Biochemist: What is the target, and where does the design start?

Structural biologist: The target is a phage integrase N-terminal SAM-like domain-containing protein from Moorellaceae, possibly just one domain of it. The binder is a 68-residue minibinder.

Target: MTGIERNLVIQFEKIAKHVRENSFQSRKRYRWIFIQFLKFVAITYRLQNIKNLAEKHVIAYVTKLIDENKAQSTILSHLSVIRFYFTKIGLPEIAPNQEIFTMSKTLTKK

Starting design: NEEEAIEKIIEKIEFNLGLFILFFRYFIKSGDDMTPEERDRLIKKLKKLAKKIGELADELEKVIKEQQ

Predicted complex (target, then binder):
Amino acid sequence: MTGIERNLVIQFEKIAKHVRENSFQSRKRYRWIFIQFLKFVAITYRLQNIKNLAEKHVIAYVTKLIDENKAQSTILSHLSVIRFYFTKIGLPEIAPNQEIFTMSKTLTKK
Amino acid sequence: NEEEAIEKIIEKIEFNLGLFILFFRYFIKSGDDMTPEERDRLIKKLKKLAKKIGELADELEKVIKEQQ
């Protein structure tokens, strides 16, 4: 893990250690997923401050997952985790909108 | 069964629509800040998603006709 990757991960972990939502196993999985996103952004954009995460980084990461032929469920899980932690790190306005992916569940549930 | 097949196709359509809206919203908000090359790549992604949605709609039509 490069120094720039480690720097972003450390910044995230300082915030994430205070997040108590979800089970221990879910938190472990969520943190691992968000760290994958941070590593990608650190390498691709050389981002040094977690507060500079932006929508373009989410778009680039989703594009990477699509290009790697990741399953639909994997992409949706990663988007959910990104949305969750963007709120926790203080960037709720750029979190991906989950409602556009769940409209059929709302409409077909009675 | 056929209801499960229809539901899965609808879920795939919804997923691809979600991606389309995600990329389109970004295009609207940030298109002026993109290089022409970045913009072209994003437009190609939108076109590919639209094509996939059309293919899924065709699939949905076939499954519905098989219920006749």

Every structure and binding outcome here is computed, not measured. The binder's first helix lays F15, L19, I21, L22 and F23 against a largely hydrophobic target surface. At the edges, binder E14 meets a target loop and binder K29 pairs with target E55.

Biochemist: The first trial is F15M with K45G. F15 packs against target Q72, I75, L76 and F101, and K45, on the second helix, against target T63. Does affinity improve?

Structural biologist: No, predicted affinity is far poorer, and no reliable pose emerges. Methionine lacks the ring's broad face and glycine can destabilize a helix, so either could be responsible.

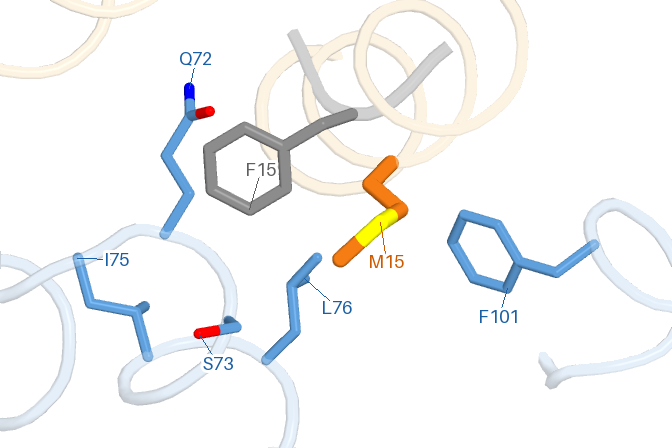
F15M near target Q72, I75, L76 and F101, with the old side chain gray, the new orange and target residues blue. Only one of the repeated predictions is pictured each time, with dashes for its possible hydrogen bonds; a bond that most other predictions lack is treated as absent in the text.

Biochemist: E14 hydrogen-bonds along target T102 to S104, and L22 touches target I59 and V62. Do E14D and L22A damage the interface?

Structural biologist: Yes, binding likely suffers badly. The placement becomes uncertain, perhaps because alanine leaves a hydrophobic gap.

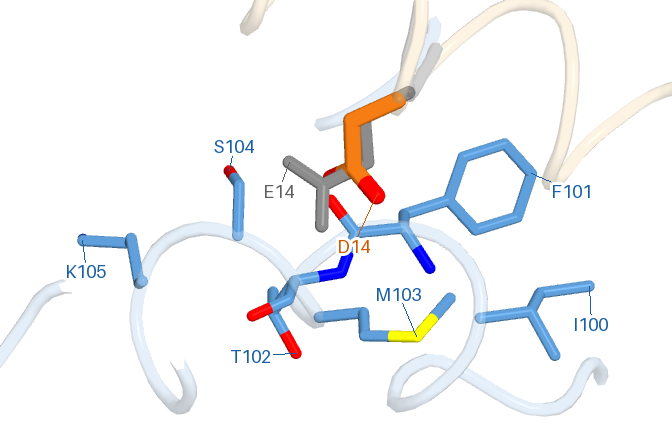
E14D laid onto the earlier pose, beside target I100 to K105.

Biochemist: F23 rests on target I59, V62 and I66. What does F23Y do, together with F15A at the target L76 patch?

Structural biologist: The pair greatly weakens predicted binding, leaving no dependable pose. Losing one ring and adding a hydroxyl in greasy surroundings could both cost.

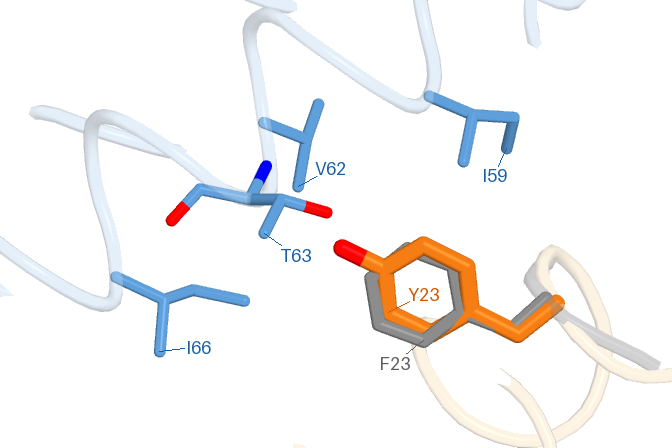
F23Y laid onto the earlier pose, near target I59, V62, T63 and I66.

Biochemist: Are F15Q, at that same patch, and R25N likely to hurt? R25 only grazes target E55 and E93.

Structural biologist: Yes, severely, by prediction. The binder shifts, Q15 lies on target S73 and L76, and binder L19 leaves target F101. A polar amide probably replaces the ring poorly.

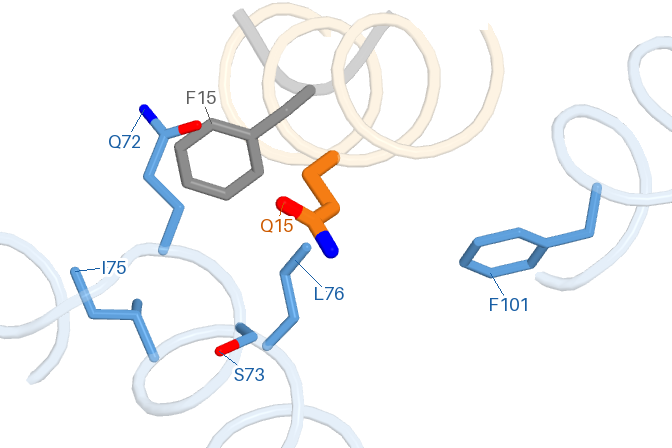
F15Q among target Q72, S73, I75, L76 and F101.

Biochemist: E11 brushes target Q72, and G18 brushes target I100 and F101. Do E11D and G18S raise affinity?

Structural biologist: No, computed affinity is much poorer. S18 presses on target F101, which binder F15 no longer reaches, and binder E14 loses bonds to the loop. Space at 18 may be tight.

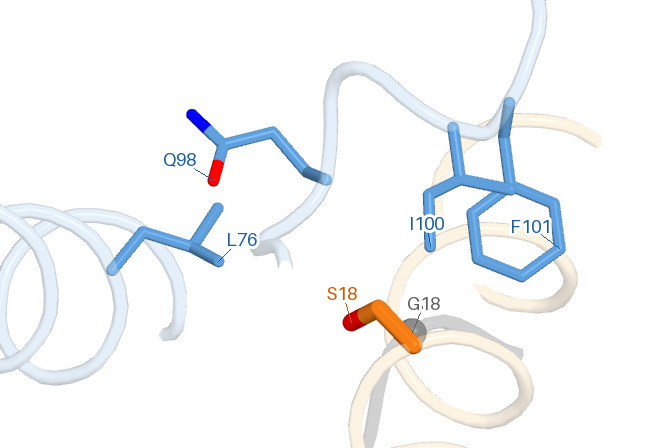
G18S near target L76, Q98, I100 and F101.

Biochemist: L19 contacts target I66 and F101. Does L19Y, with E14T at the target loop, damage the interface?

Structural biologist: Yes, binding likely suffers heavily, with no settled pose. Tyrosine may be too bulky, and threonine is a mediocre helix former.

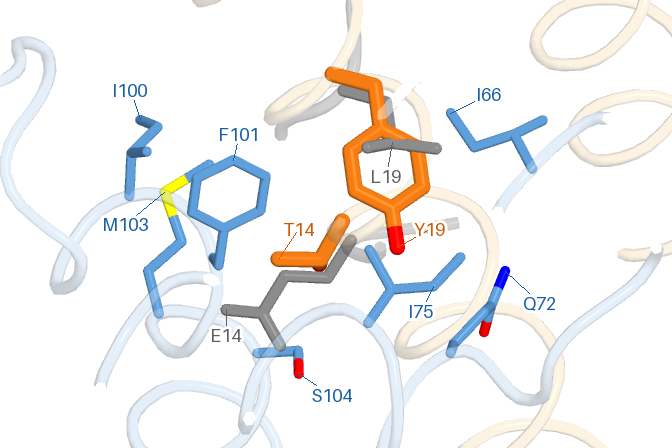
E14T and L19Y with target I66, Q72, F101, M103 and S104.

Biochemist: What about E11L with F15M, replacing two neighbors of target Q72?

Structural biologist: Modelled binding weakens sharply, and the pose is again unreliable. Every substitution of F15 so far has fared badly, which suggests the ring matters, though none came alone.

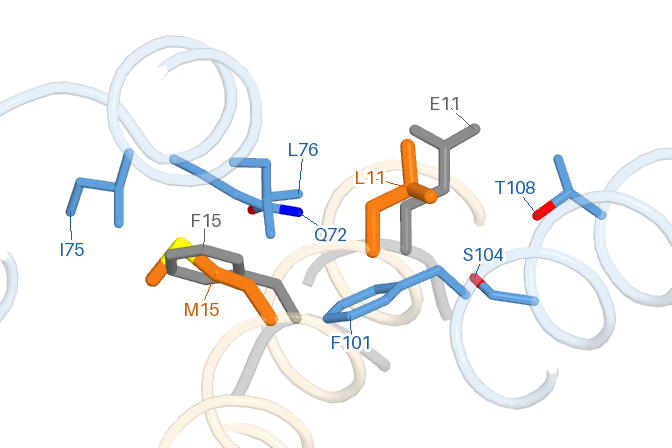
F15M and E11L near target Q72, I75, L76 and F101.

Biochemist: Y26 lies across target E55, K56 and I59. Would Y26F hurt, paired with G18K beside target F101?

Structural biologist: Yes, it likely hurts. F26 keeps those contacts, while K18 finds no stable partner and binder E14 loses target S104. That points tentatively to the lysine.

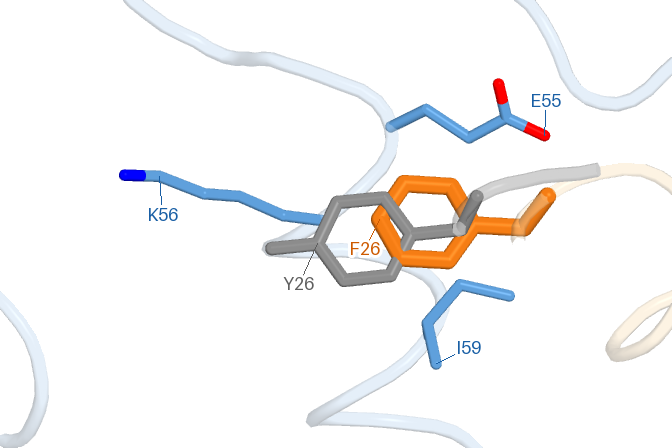
Y26F beside target E55, K56 and I59.

Biochemist: Do Y26Q, at that site, and K45L, by target T63, give better affinity?

Structural biologist: No, it is predicted to be far poorer, with no trustworthy placement. Glutamine may not cover target I59 as a ring does.

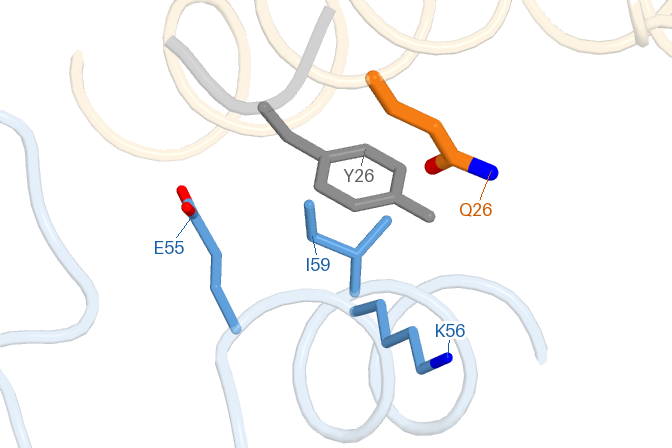
Y26Q beside target E55, K56 and I59.

Biochemist: Do E11S, near target Q72, and L22M, on target I59 and V62, damage the interface?

Structural biologist: No, they likely benefit binding, and this becomes the parent sequence. S11 hydrogen-bonds to target Q72 through both side chain and backbone. M22 keeps target I59 and reaches L79 and P96, plausibly through its flexible length. Either could drive the gain.

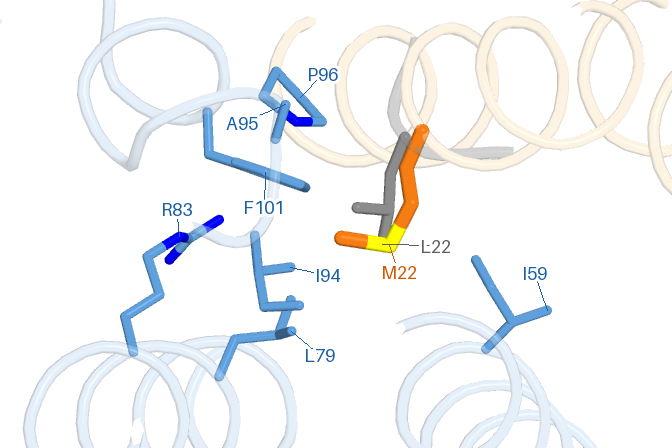
L22M among target I59, L79, P96 and F101.

Biochemist: G18 now skims target P96, I100 and F101, and Y26 keeps its earlier partners. What do G18V and Y26R do?

Structural biologist: They greatly weaken predicted binding. V18 meets target Q98 and F101, binder E14 loses its bonds to target S104, and R26 drops target E55. Crowding at 18 and a positive charge beside target K56 are both suspects.

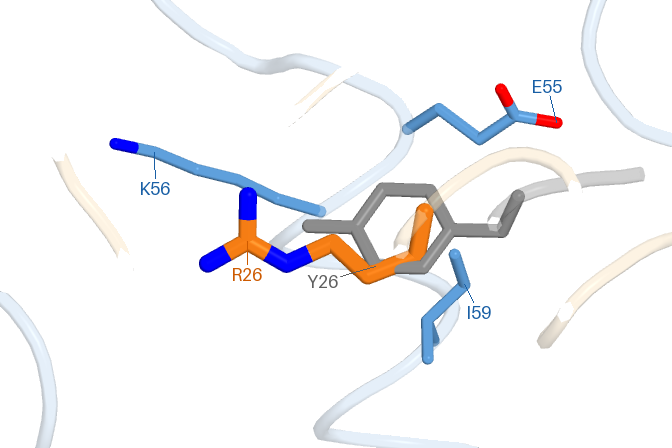
Y26R beside target E55, K56 and I59.

Biochemist: Is Y26R likely to hurt when combined with L19Y, where leucine touches target I66 and F101?

Structural biologist: Yes, the expected loss is large. R26 again misses target E55. Y19 hydrogen-bonds to target T63 and covers V62 and I66, which binder F23 loses, so it seems to displace its neighbor.

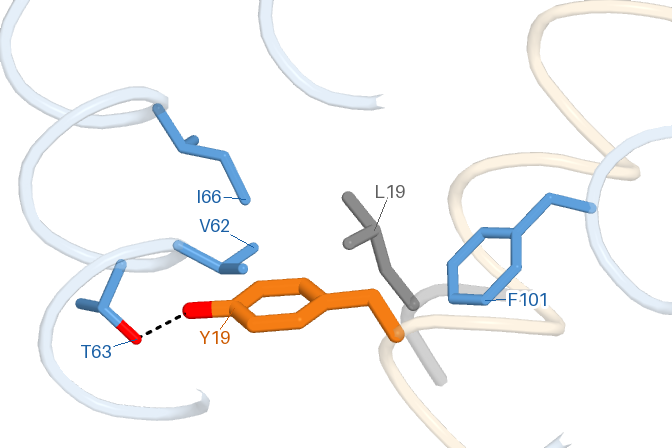
L19Y among target V62, T63, I66 and F101.

Biochemist: In the parent sequence, E14 touches target T102 and bonds to S104, while K45 forms a salt bridge with target D67. Do E14A and K45L improve affinity?

Structural biologist: Yes, predicted affinity is better, and both carry forward. A14 packs against target M103, as does binder L17, and L45 against target T63 and I66. Hydrophobic contact apparently outweighs the lost polar bonds. K45L also appeared with Y26Q, so that loss more likely came from the glutamine.

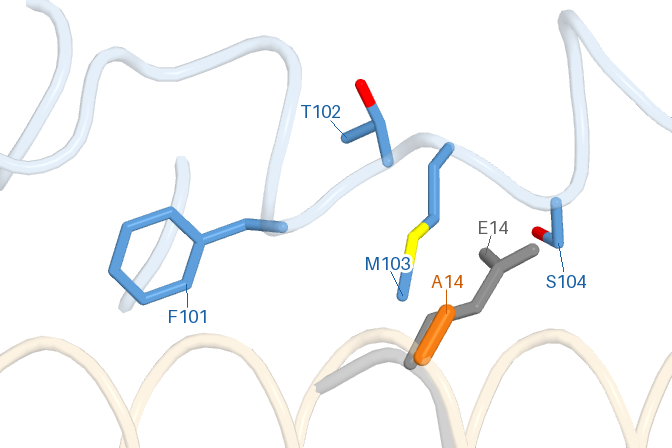
E14A beside target F101, T102, M103 and S104.

Biochemist: So L17 sits on target M103, while L49, on the second helix, has no consistent contact. Do L17T and L49F damage the interface?

Structural biologist: No, they likely help, giving a new parent sequence. T17 leaves the target, and F49 takes over target I66 from binder L19, F23 and L45. The ring's reach may explain the gain, but the contacts don't settle it.

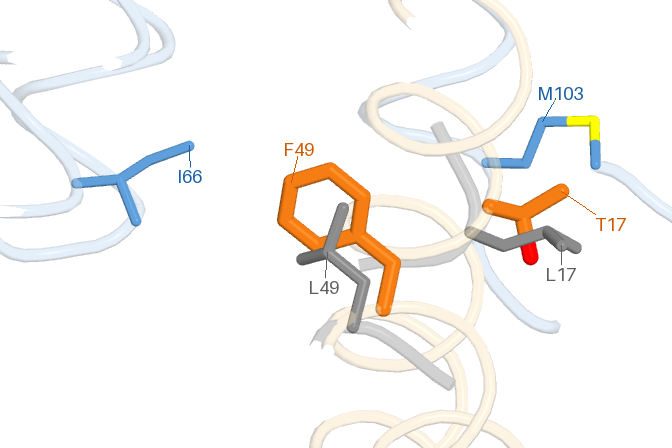
L17T and L49F with target I66 and M103.

Biochemist: Neither I28 nor K44 holds a steady contact. What do I28L and K44E do?

Structural biologist: Nothing notable; predicted binding holds steady and the parent sequence stays. Neither new side chain engages the target, which is probably why.

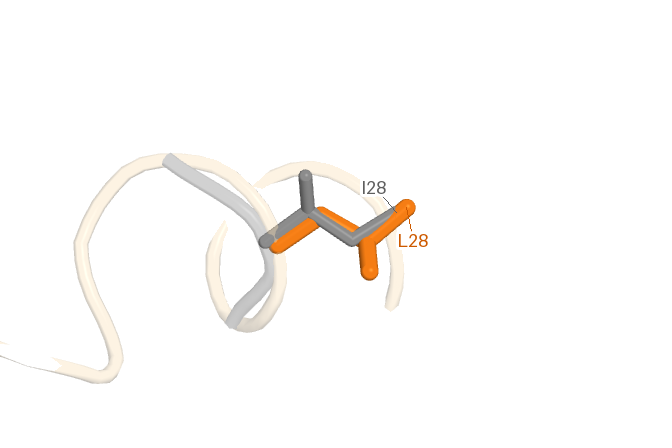
I28L, with no target residue close enough to draw.

Biochemist: K12 grazes target Q72, and I64 makes no lasting contact. Would K12Q and I64L hurt?

Structural biologist: No, the predicted interaction stays about the same, so they aren't kept. Q12 is just as peripheral and L64 remains off the interface, although binder L19 regains target I66.

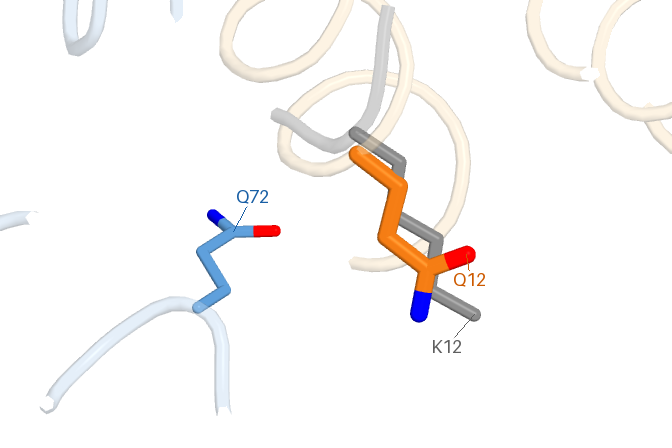
K12Q near target Q72.

Biochemist: Which design is best overall?

Structural biologist: The one carrying E11S, E14A, L17T, L22M, K45L and L49F. It is predicted to bind far better than the start, with a confidently modelled interface.

Final design: NEEEAIEKIISKIAFNTGLFIMFFRYFIKSGDDMTPEERDRLIKLLKKFAKKIGELADELEKVIKEQQ

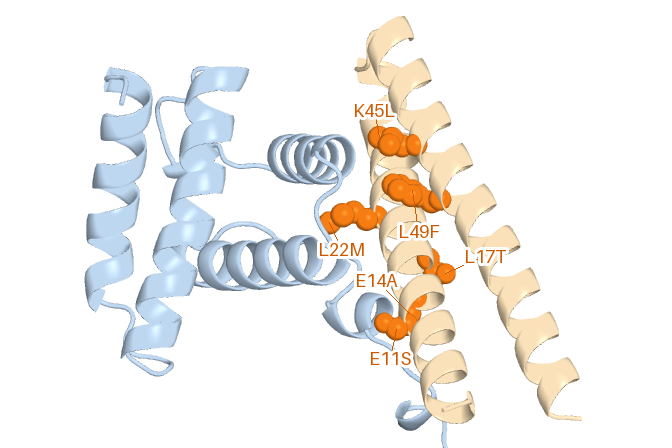
The final complex, with the target pale blue, the binder pale orange and side chains that differ from the start as orange spheres.

Biochemist: What does this target want from a binder?

Structural biologist: The predictions favor a hydrophobic core on the first helix: phenylalanine at 15 against target I75 and L76, leucine at 19 on F101, methionine at 22 among I59, L79, P96 and F101, phenylalanine at 23 on I59 and V62, and an aromatic ring at 26 over E55, K56 and I59. They favor small residues nearby, with serine at 11 bonding to target Q72, alanine at 14 against M103, and glycine at 18.

On the second helix, binder L45 and F49 cover target T63 and I66. Salt bridges flank the site, from binder K29 to target E55 and binder R41 to target D67.

The predictions disfavor replacing the ring at 15, enlarging 18, tyrosine at 19, and glutamine or arginine at 26. Because substitutions always came in pairs, each of these preferences is an inference.